Designing a minibinder against a DUF6993 domain-containing protein

The target, a DUF6993 domain-containing protein from Micrococcaceae: MATTSAVESTLKTLAAGNPKPDRETLRAALVSAGIPEANVEVSVSRTPTGLEVDAMEAAALAGESCVMGQIRDGGVVVTVLPVLATGKCFVGDSR

The starting binder: SNMDMEVIREIAREFARRNPNAEIYEDDPGIVEIDRDPDEDDPYISAYIYQYDPNRAIVRKYEYRGGDYEPFKLVSSPEELVRELRRVLQ

Backbone model:
């Protein structure tokens, strides 16, 4: 899928230069890769102390699918999950 | 295939049977959700389980109100899935 390849290559390039991007940087990278802003969701998890980012996750809505990407320790994992009944890619309150 | 959806559902159902504060939801194909009802002051926690490939699953924890969002984890065996569910829903 073109969206999956775009997310994967974008996140791998981003993580290589900036292994802990903030939410705005992560969102901007996906939008710059051609994903409509309305279809991008981002979430960031922090370490137990709250001082450092543990992992960054982003999702790109593509039809009935969400292309999910995770950056952790400079590694990137990308997977495709179904769109939730809410029409969104993250469960609960993604910020 | 040691992580097809039937195996995932069986593991999740058994987990929910053993944990009286847990409630399982299987409405969406390809997704299993287990919610733990908290004690009065504890956060509400959900675990979401998806098949990643025939031999691996994704577990996502979501903790409402005052909890941290955790990135998803890959588990590569039924035993790892059980361990991750225990960790997430403790």
């Amino acid at each position: 899928m073109a969206t999956t390849s775009a997310v994967e290559s974008t996140l791998k390039t981003l993580a290589a230069g900036n292994p802990k991007p903030d939410r705005e940087t992560l969102r901007a990278a996906l939008v710059s890769a051609g994903i409509p802003e309305a279809n991008v969701e981002v979430s960031v998890s922090r370490t137990p102390t709250g001082l450092e980012v543990d992992a960054m996750e982003a999702a790109a809505l593509a039809g009935e699918s969400c292309v999910m990407g995770q950056i952790r320790d400079g590694g990137v994992v990308v997977t495709v999950l179904p769109v939730l009944a809410t029409g969104k890619c993250f469960v609960g309150d993604s910020r | 295939s040691n992580m097809d959806m039937e195996v995932i559902r069986e593991i999740a159902r058994e987990f929910a049977r053993r944990n009286p504060n847990a409630e399982i939801y299987e409405d969406d194909p390809g997704i299993v959700e287990i919610d733990r009802d908290p004690d009065e002051d504890d956060p509400y926690i959900s675990a979401y389980i998806y098949q990643y490939d025939p031999n691996r699953a994704i577990v996502r924890k979501y903790e409402y109100r005052g909890g941290d969002y955790e990135p998803f984890k890959l588990v590569s065996s039924p035993e790892e899935l059980v361990r991750e569910l225990r960790r997430v829903l403790q």

Nothing here is measured in the laboratory; all structures and binding effects are computational predictions.

Design 1. Honestly, the I31→P, Y62→D mutant looks like a step backward in predicted binding. In the starting binder, loop residue I31 has no lasting contact, while Y62, on strand 4, rests against target V91. The variant cannot be placed reliably on the target. Aspartate is a poor partner for a greasy valine, and proline may strain the loop, so either swap could be responsible. The starting design remains the running best.

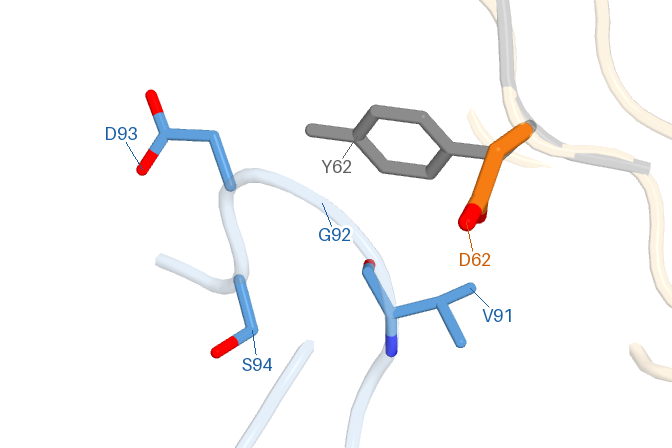
Y62→D overlaid on the earlier pose near target V91, G92, D93 and S94, with the old side chain gray, the new one orange and target residues blue. Only one of the repeated predictions is pictured each time, with dashes for its possible hydrogen bonds; some don't hold up in repeat predictions, and the text doesn't count them.

Design 2. Variant R60→H, modelled against the target: a loss in affinity. Binder R60, on strand 4, only grazes target M68, C89 and F90, yet with histidine there the binding mode becomes uncertain. Histidine is shorter and mostly neutral, which suggests that arginine's reach or charge matters even where contact is light.

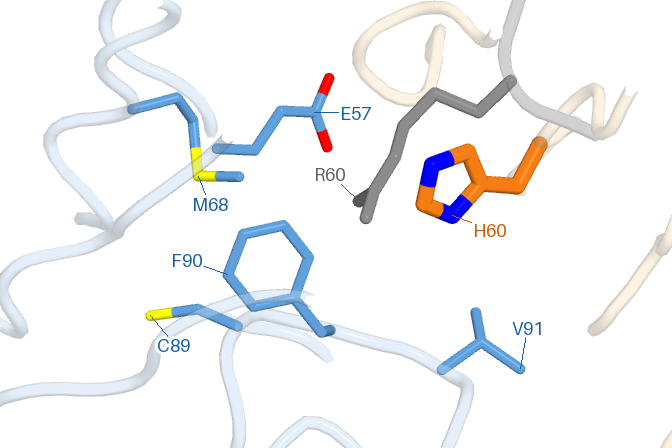
R60→H beside target E57, M68, C89, F90 and V91.

Design 3. If E70→Q with F72→L is tested, it is expected to come out behind the running best. Binder E70, on strand 5, has no stable partner. Binder F72, in the following loop, hydrogen-bonds through its backbone to target E57 and Q70 and lies against both, as well as V77. No dependable pose emerges for the variant. Leucine keeps the backbone groups but lacks the flat ring, a plausible cause, though the swaps are not separated.

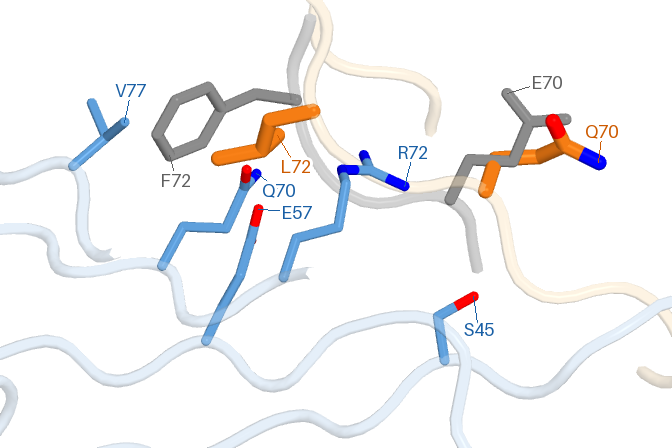
F72→L and E70→Q overlaid on the earlier pose, with target S45, E57, Q70, R72 and V77.

Design 4. The complex between the target and the R60→L, Y69→S variant is predicted to be less tight than that of the running best. Binder Y69, on strand 5, leans on target S43 and F90 and hydrogen-bonds to E57. Serine has a hydroxyl too, but neither the ring nor the length to put it in the same place. The pose is now unresolved, and the lost arginine may share the blame.

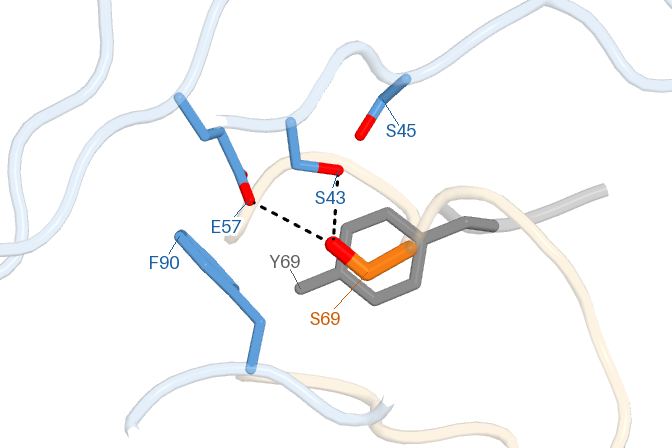
Y69→S among target S43, S45, E57 and F90.

Design 5. Given R60→L and Y69→A, the variant is expected to fall short of the running best in binding the target. Alanine offers no ring for target F90 and no hydroxyl for E57, and again no clear pose forms. Both small replacements for binder Y69 come with R60→L, so their own cost is unknown.

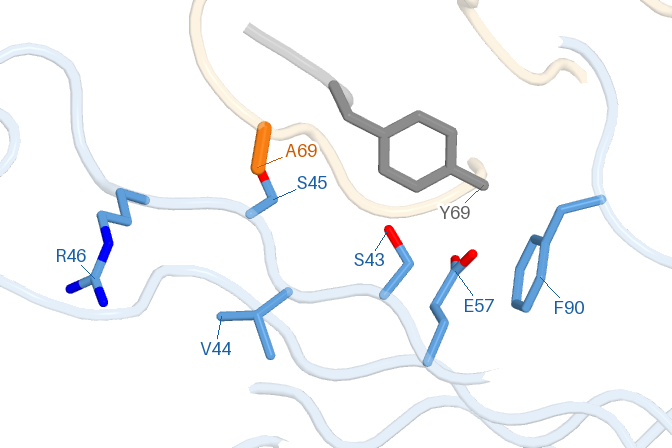
Y69→A overlaid on the earlier pose, with target S43, V44, S45, R46, E57 and F90.

Design 6. Honestly, the R60→L mutant on its own is probably a step backward in computed binding, though the call is uncertain. Leucine might seem suited to target M68 and F90, which binder R60 brushes, but the placement is unreliable. Like histidine, it lacks arginine's long, charged arm. This swap may therefore explain part of the losses in designs 4 and 5.

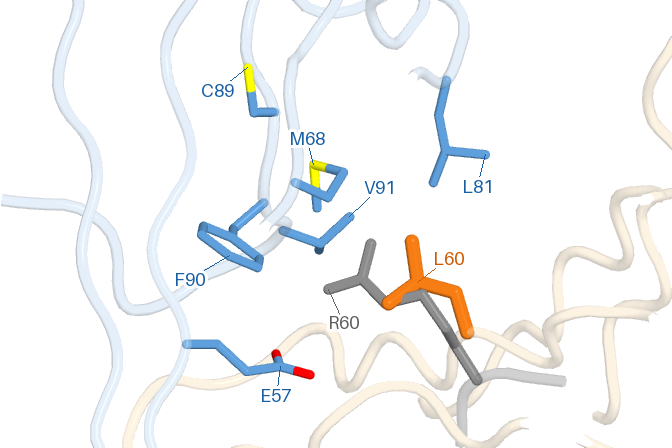
R60→L beside target E57, M68, L81, C89, F90 and V91.

Design 7. Variant P71→L, modelled against the target: a loss in affinity. Binder P71 sits in a loop and touches target S45 and A55; with leucine, the docking is ill defined. Proline restricts the backbone, so it may hold neighboring binder F72 in position for its hydrogen bonds. Leucine may also be too bulky here.

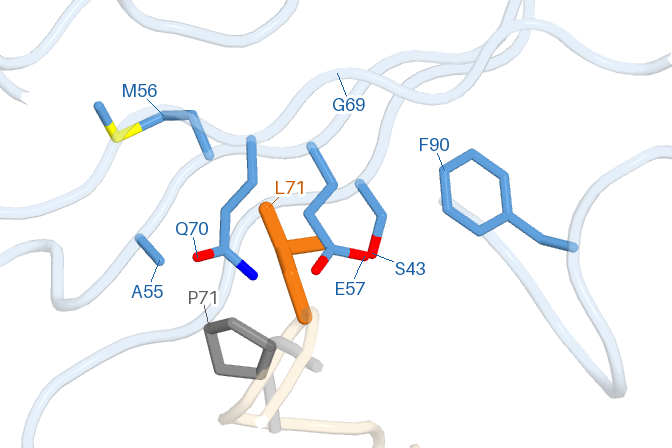
P71→L overlaid on the earlier pose, with target S43, A55, M56, E57, G69, Q70 and F90.

Design 8. If I58→G with R60→H is tested, the prediction puts it behind the running best. Binder I58, on strand 4, presses against target T79. Glycine removes that side chain and tends to destabilize strands. The variant has no trustworthy pose, but R60→H is unfavorable by itself, so we cannot assign the loss to glycine.

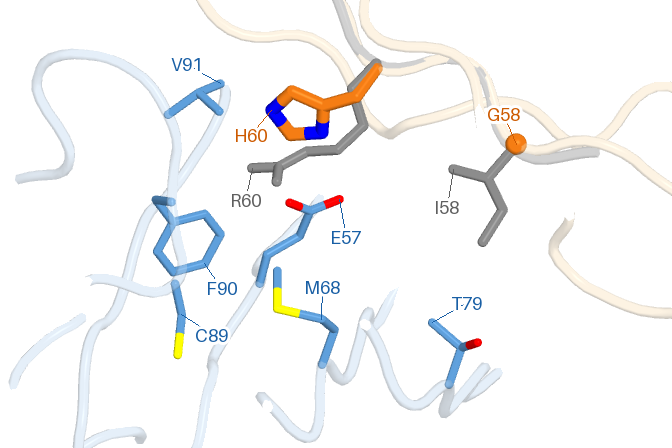
R60→H and I58→G overlaid on the earlier pose, with target E57, M68, T79, C89, F90 and V91.

Design 9. The Y50→E variant is predicted to bind the target less tightly than the running best does. Binder Y50, on strand 3, covers target L81 with its ring. Glutamate would put a charge against that nonpolar side chain, with a likely cost for shedding water, and the model finds no settled arrangement.

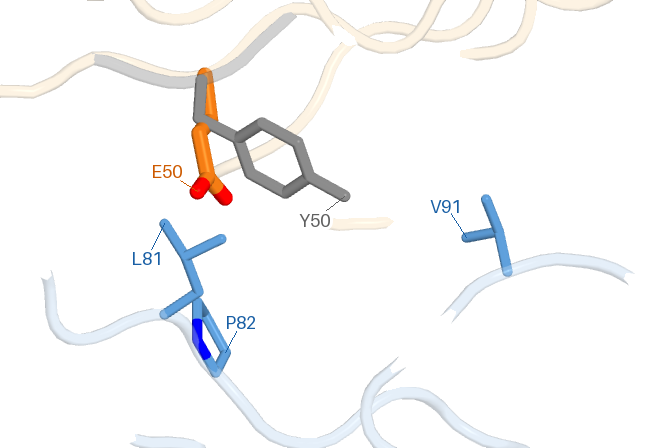
Y50→E overlaid on the earlier pose, with target L81, P82 and V91.

Design 10. Given E70→Q and F72→Q, the variant is expected to fall short of the running best in binding. The contacts of binder F72 with target E57, Q70 and V77 give way to an uncertain pose. Neither polar glutamine nor nonpolar leucine appears to stand in for the ring, although both variants also carry E70→Q.

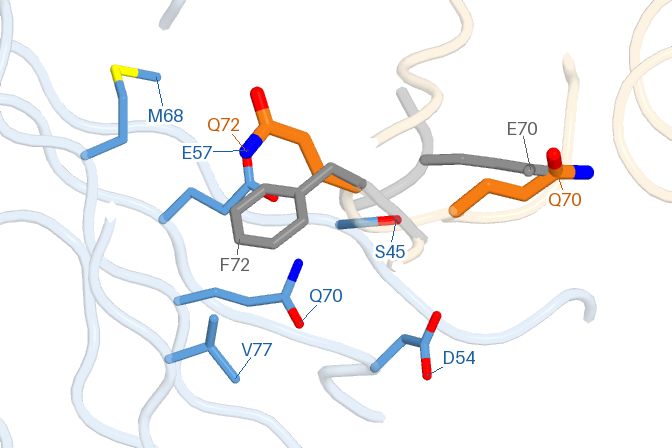
F72→Q and E70→Q overlaid on the earlier pose, with target S45, D54, E57, M68, Q70 and V77.

Design 11. Honestly, the I58→H mutant looks like a step backward in modelled binding. This time binder position 58 changes alone, and the complex no longer takes a definite form. Isoleucine is branched, nonpolar and comfortable in a strand; a polar ring probably fits less well against the methyl group of target T79.

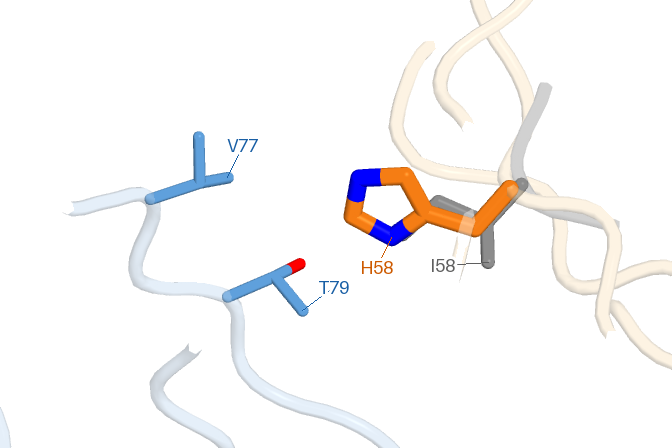
I58→H overlaid on the earlier pose, with target V77 and T79.

Design 12. Variant E63→V, modelled against the target: a gain in affinity. Binder position 63, on strand 4, has no persistent contact before or after, so contacts do not explain the gain. Valine favors strands and may steady the one bearing binder I58, R60 and Y62. The swap is kept, and this becomes the running best.

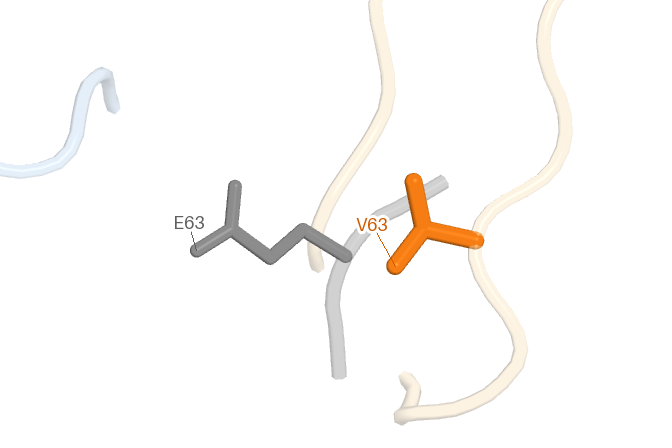
E63→V, with no target residue near enough to draw.

Design 13. If R60→K with F72→A is tested, it is expected to come out far behind the running best. In that design, binder R60 lies along target M68 and L81 and hydrogen-bonds to the backbone of C89. Binder F72 contacts target E57, Q70, V77 and T79, with backbone hydrogen bonds to E57, Q70 and R72. The variant has no credible pose. Lysine keeps the charge but not arginine's broad hydrogen-bonding tip, and alanine removes the ring; either could be costly.

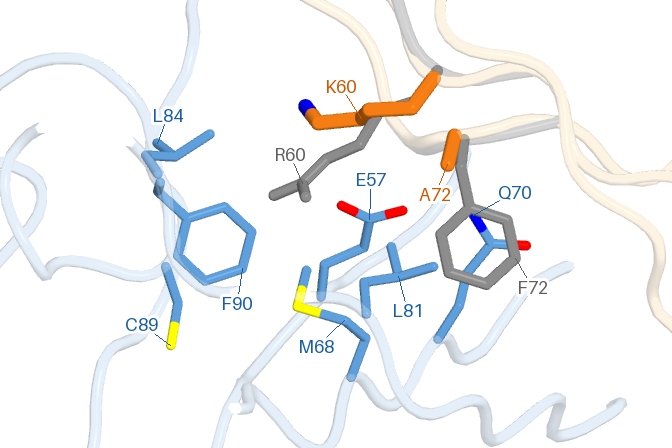
F72→A and R60→K overlaid on the earlier pose, with target E57, M68, Q70, L81, L84, C89 and F90.

Design 14. The complex between the target and the M5→E, A22→L variant is computed to be far weaker than that of the running best. Neither binder M5, in helix 1, nor A22, in strand 1, keeps any contact with the target, yet the pose becomes indeterminate. Contacts offer no explanation. A new charge or a larger side chain may disturb the binder's own fold.

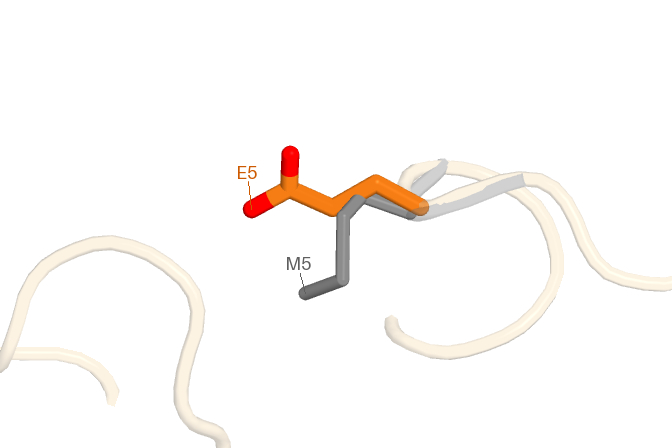
M5→E overlaid on the earlier pose, with no target residue near enough to draw.

Design 15. Given S46→T and Y62→V, the variant is expected to surpass the running best in binding by a wide margin. Binder position 46, on strand 3, stays clear of the target. Where binder Y62 meets only target V91, V62 meets L84 as well. Binder R60 also gains L84 and binder Y64 gains T86 and V91, while binder Y69 lets go of V91. Compact valine plausibly lets this target loop settle closer, though threonine may help by firming up its strand. Both swaps enter the running best.

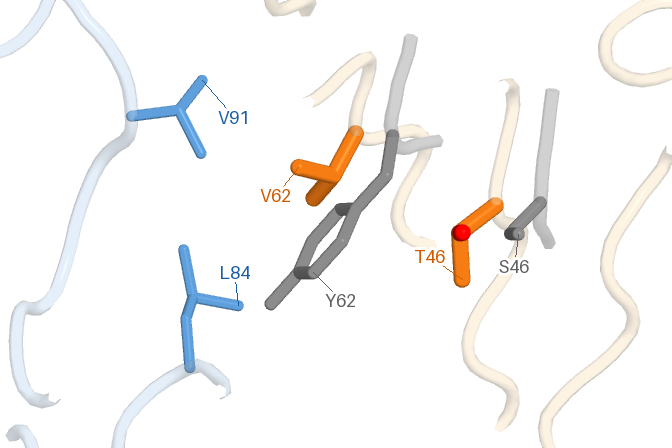
Y62→V and S46→T, with target L84 and V91.

Design 16. Honestly, the P54→E mutant looks like an improvement in predicted binding. Binder position 54 is in a loop and has no regular contact with either side chain. Elsewhere, binder R60 gains a hydrogen bond to the backbone of target P82. Releasing the proline may allow a small adjustment of the sheet, but that link is an inference. The swap joins the running best.

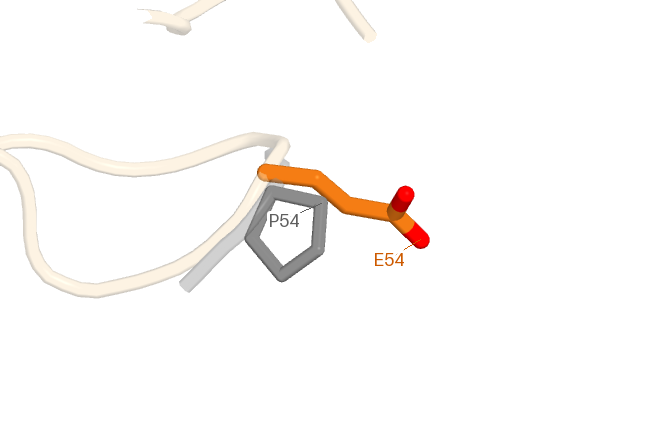
P54→E, with no target residue near enough to draw.

Design 17. Variant I58→Q, modelled against the target: a large loss in affinity. The packing of binder I58 on target T79 is replaced by a poorly determined pose. Glutamine could in principle hydrogen-bond to threonine, but together with the histidine and glycine variants, this suggests that the site prefers a branched, nonpolar side chain.

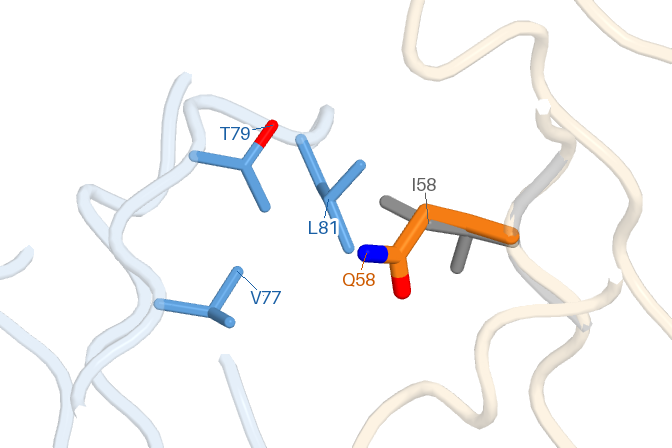
I58→Q overlaid on the earlier pose, with target V77, T79 and L81.

Design 18. If T46→S with V62→Y is tested, it is predicted to come out far behind the running best. This undoes design 15. Binder position 46 still has no steady partner, and Y62 keeps target V91 but not L84. Binder Y48 and R60 also lose L84, and R60 loses its hydrogen bond to target P82. This supports the idea that tyrosine's bulk holds the loop away, although the two swaps again travel together.

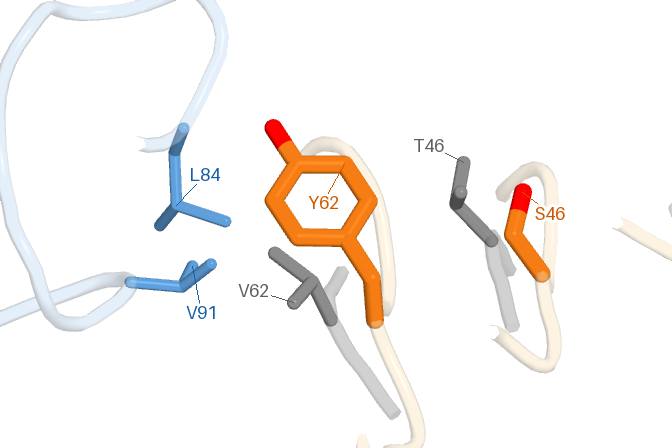
V62→Y and T46→S, with target L84 and V91.

The best design overall is design 16, which carries S46→T, P54→E, Y62→V and E63→V. It has a confidently modelled interface and is predicted to bind far better than the start.

Its sequence: SNMDMEVIREIAREFARRNPNAEIYEDDPGIVEIDRDPDEDDPYITAYIYQYDENRAIVRKVVYRGGDYEPFKLVSSPEELVRELRRVLQ

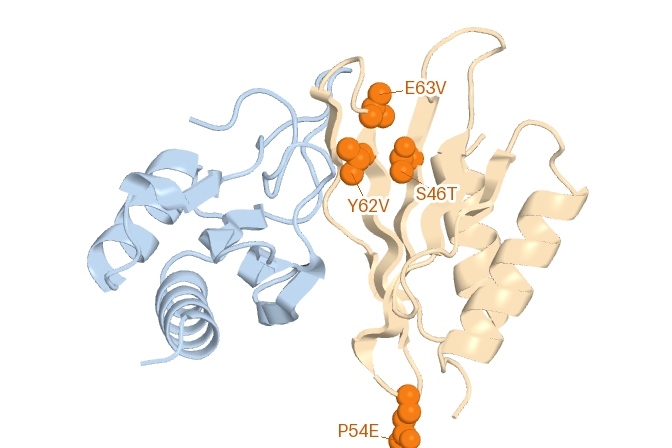
The whole final complex, with the target pale blue, the binder pale orange and the side chains that differ from the start as orange spheres.

What does this target want? The predictions favor nonpolar cover for its strand residues V77, T79 and L81, supplied by binder Y50, Y52, I58 and L74. The evidence is most direct for a ring at 50 and a branched hydrocarbon at 58. Around target E57, they favor keeping binder Y69 for its ring and hydroxyl, P71 for its rigidity, and F72 for its packing and backbone hydrogen bonds, though 69 and 72 are never changed alone.

Along the target's stretch from P82 to V91, the predictions favor arginine at binder position 60, long enough to lie on L81 and L84 and hydrogen-bond to the backbone of P82 and C89. They also favor compact valine at 62, paired with threonine at 46, with binder Y48 and Y64 helping to enclose target L84. Away from the interface, binder V63 and E54 are preferred, presumably for indirect reasons.

The predictions argue against polar or charged replacements at binder positions 50 and 58, shortening R60, stripping the rings from 69 and 72, replacing P71 with leucine, and restoring Y62 with S46. Positions without target contacts also need care, as the paired swaps at 5 and 22 show.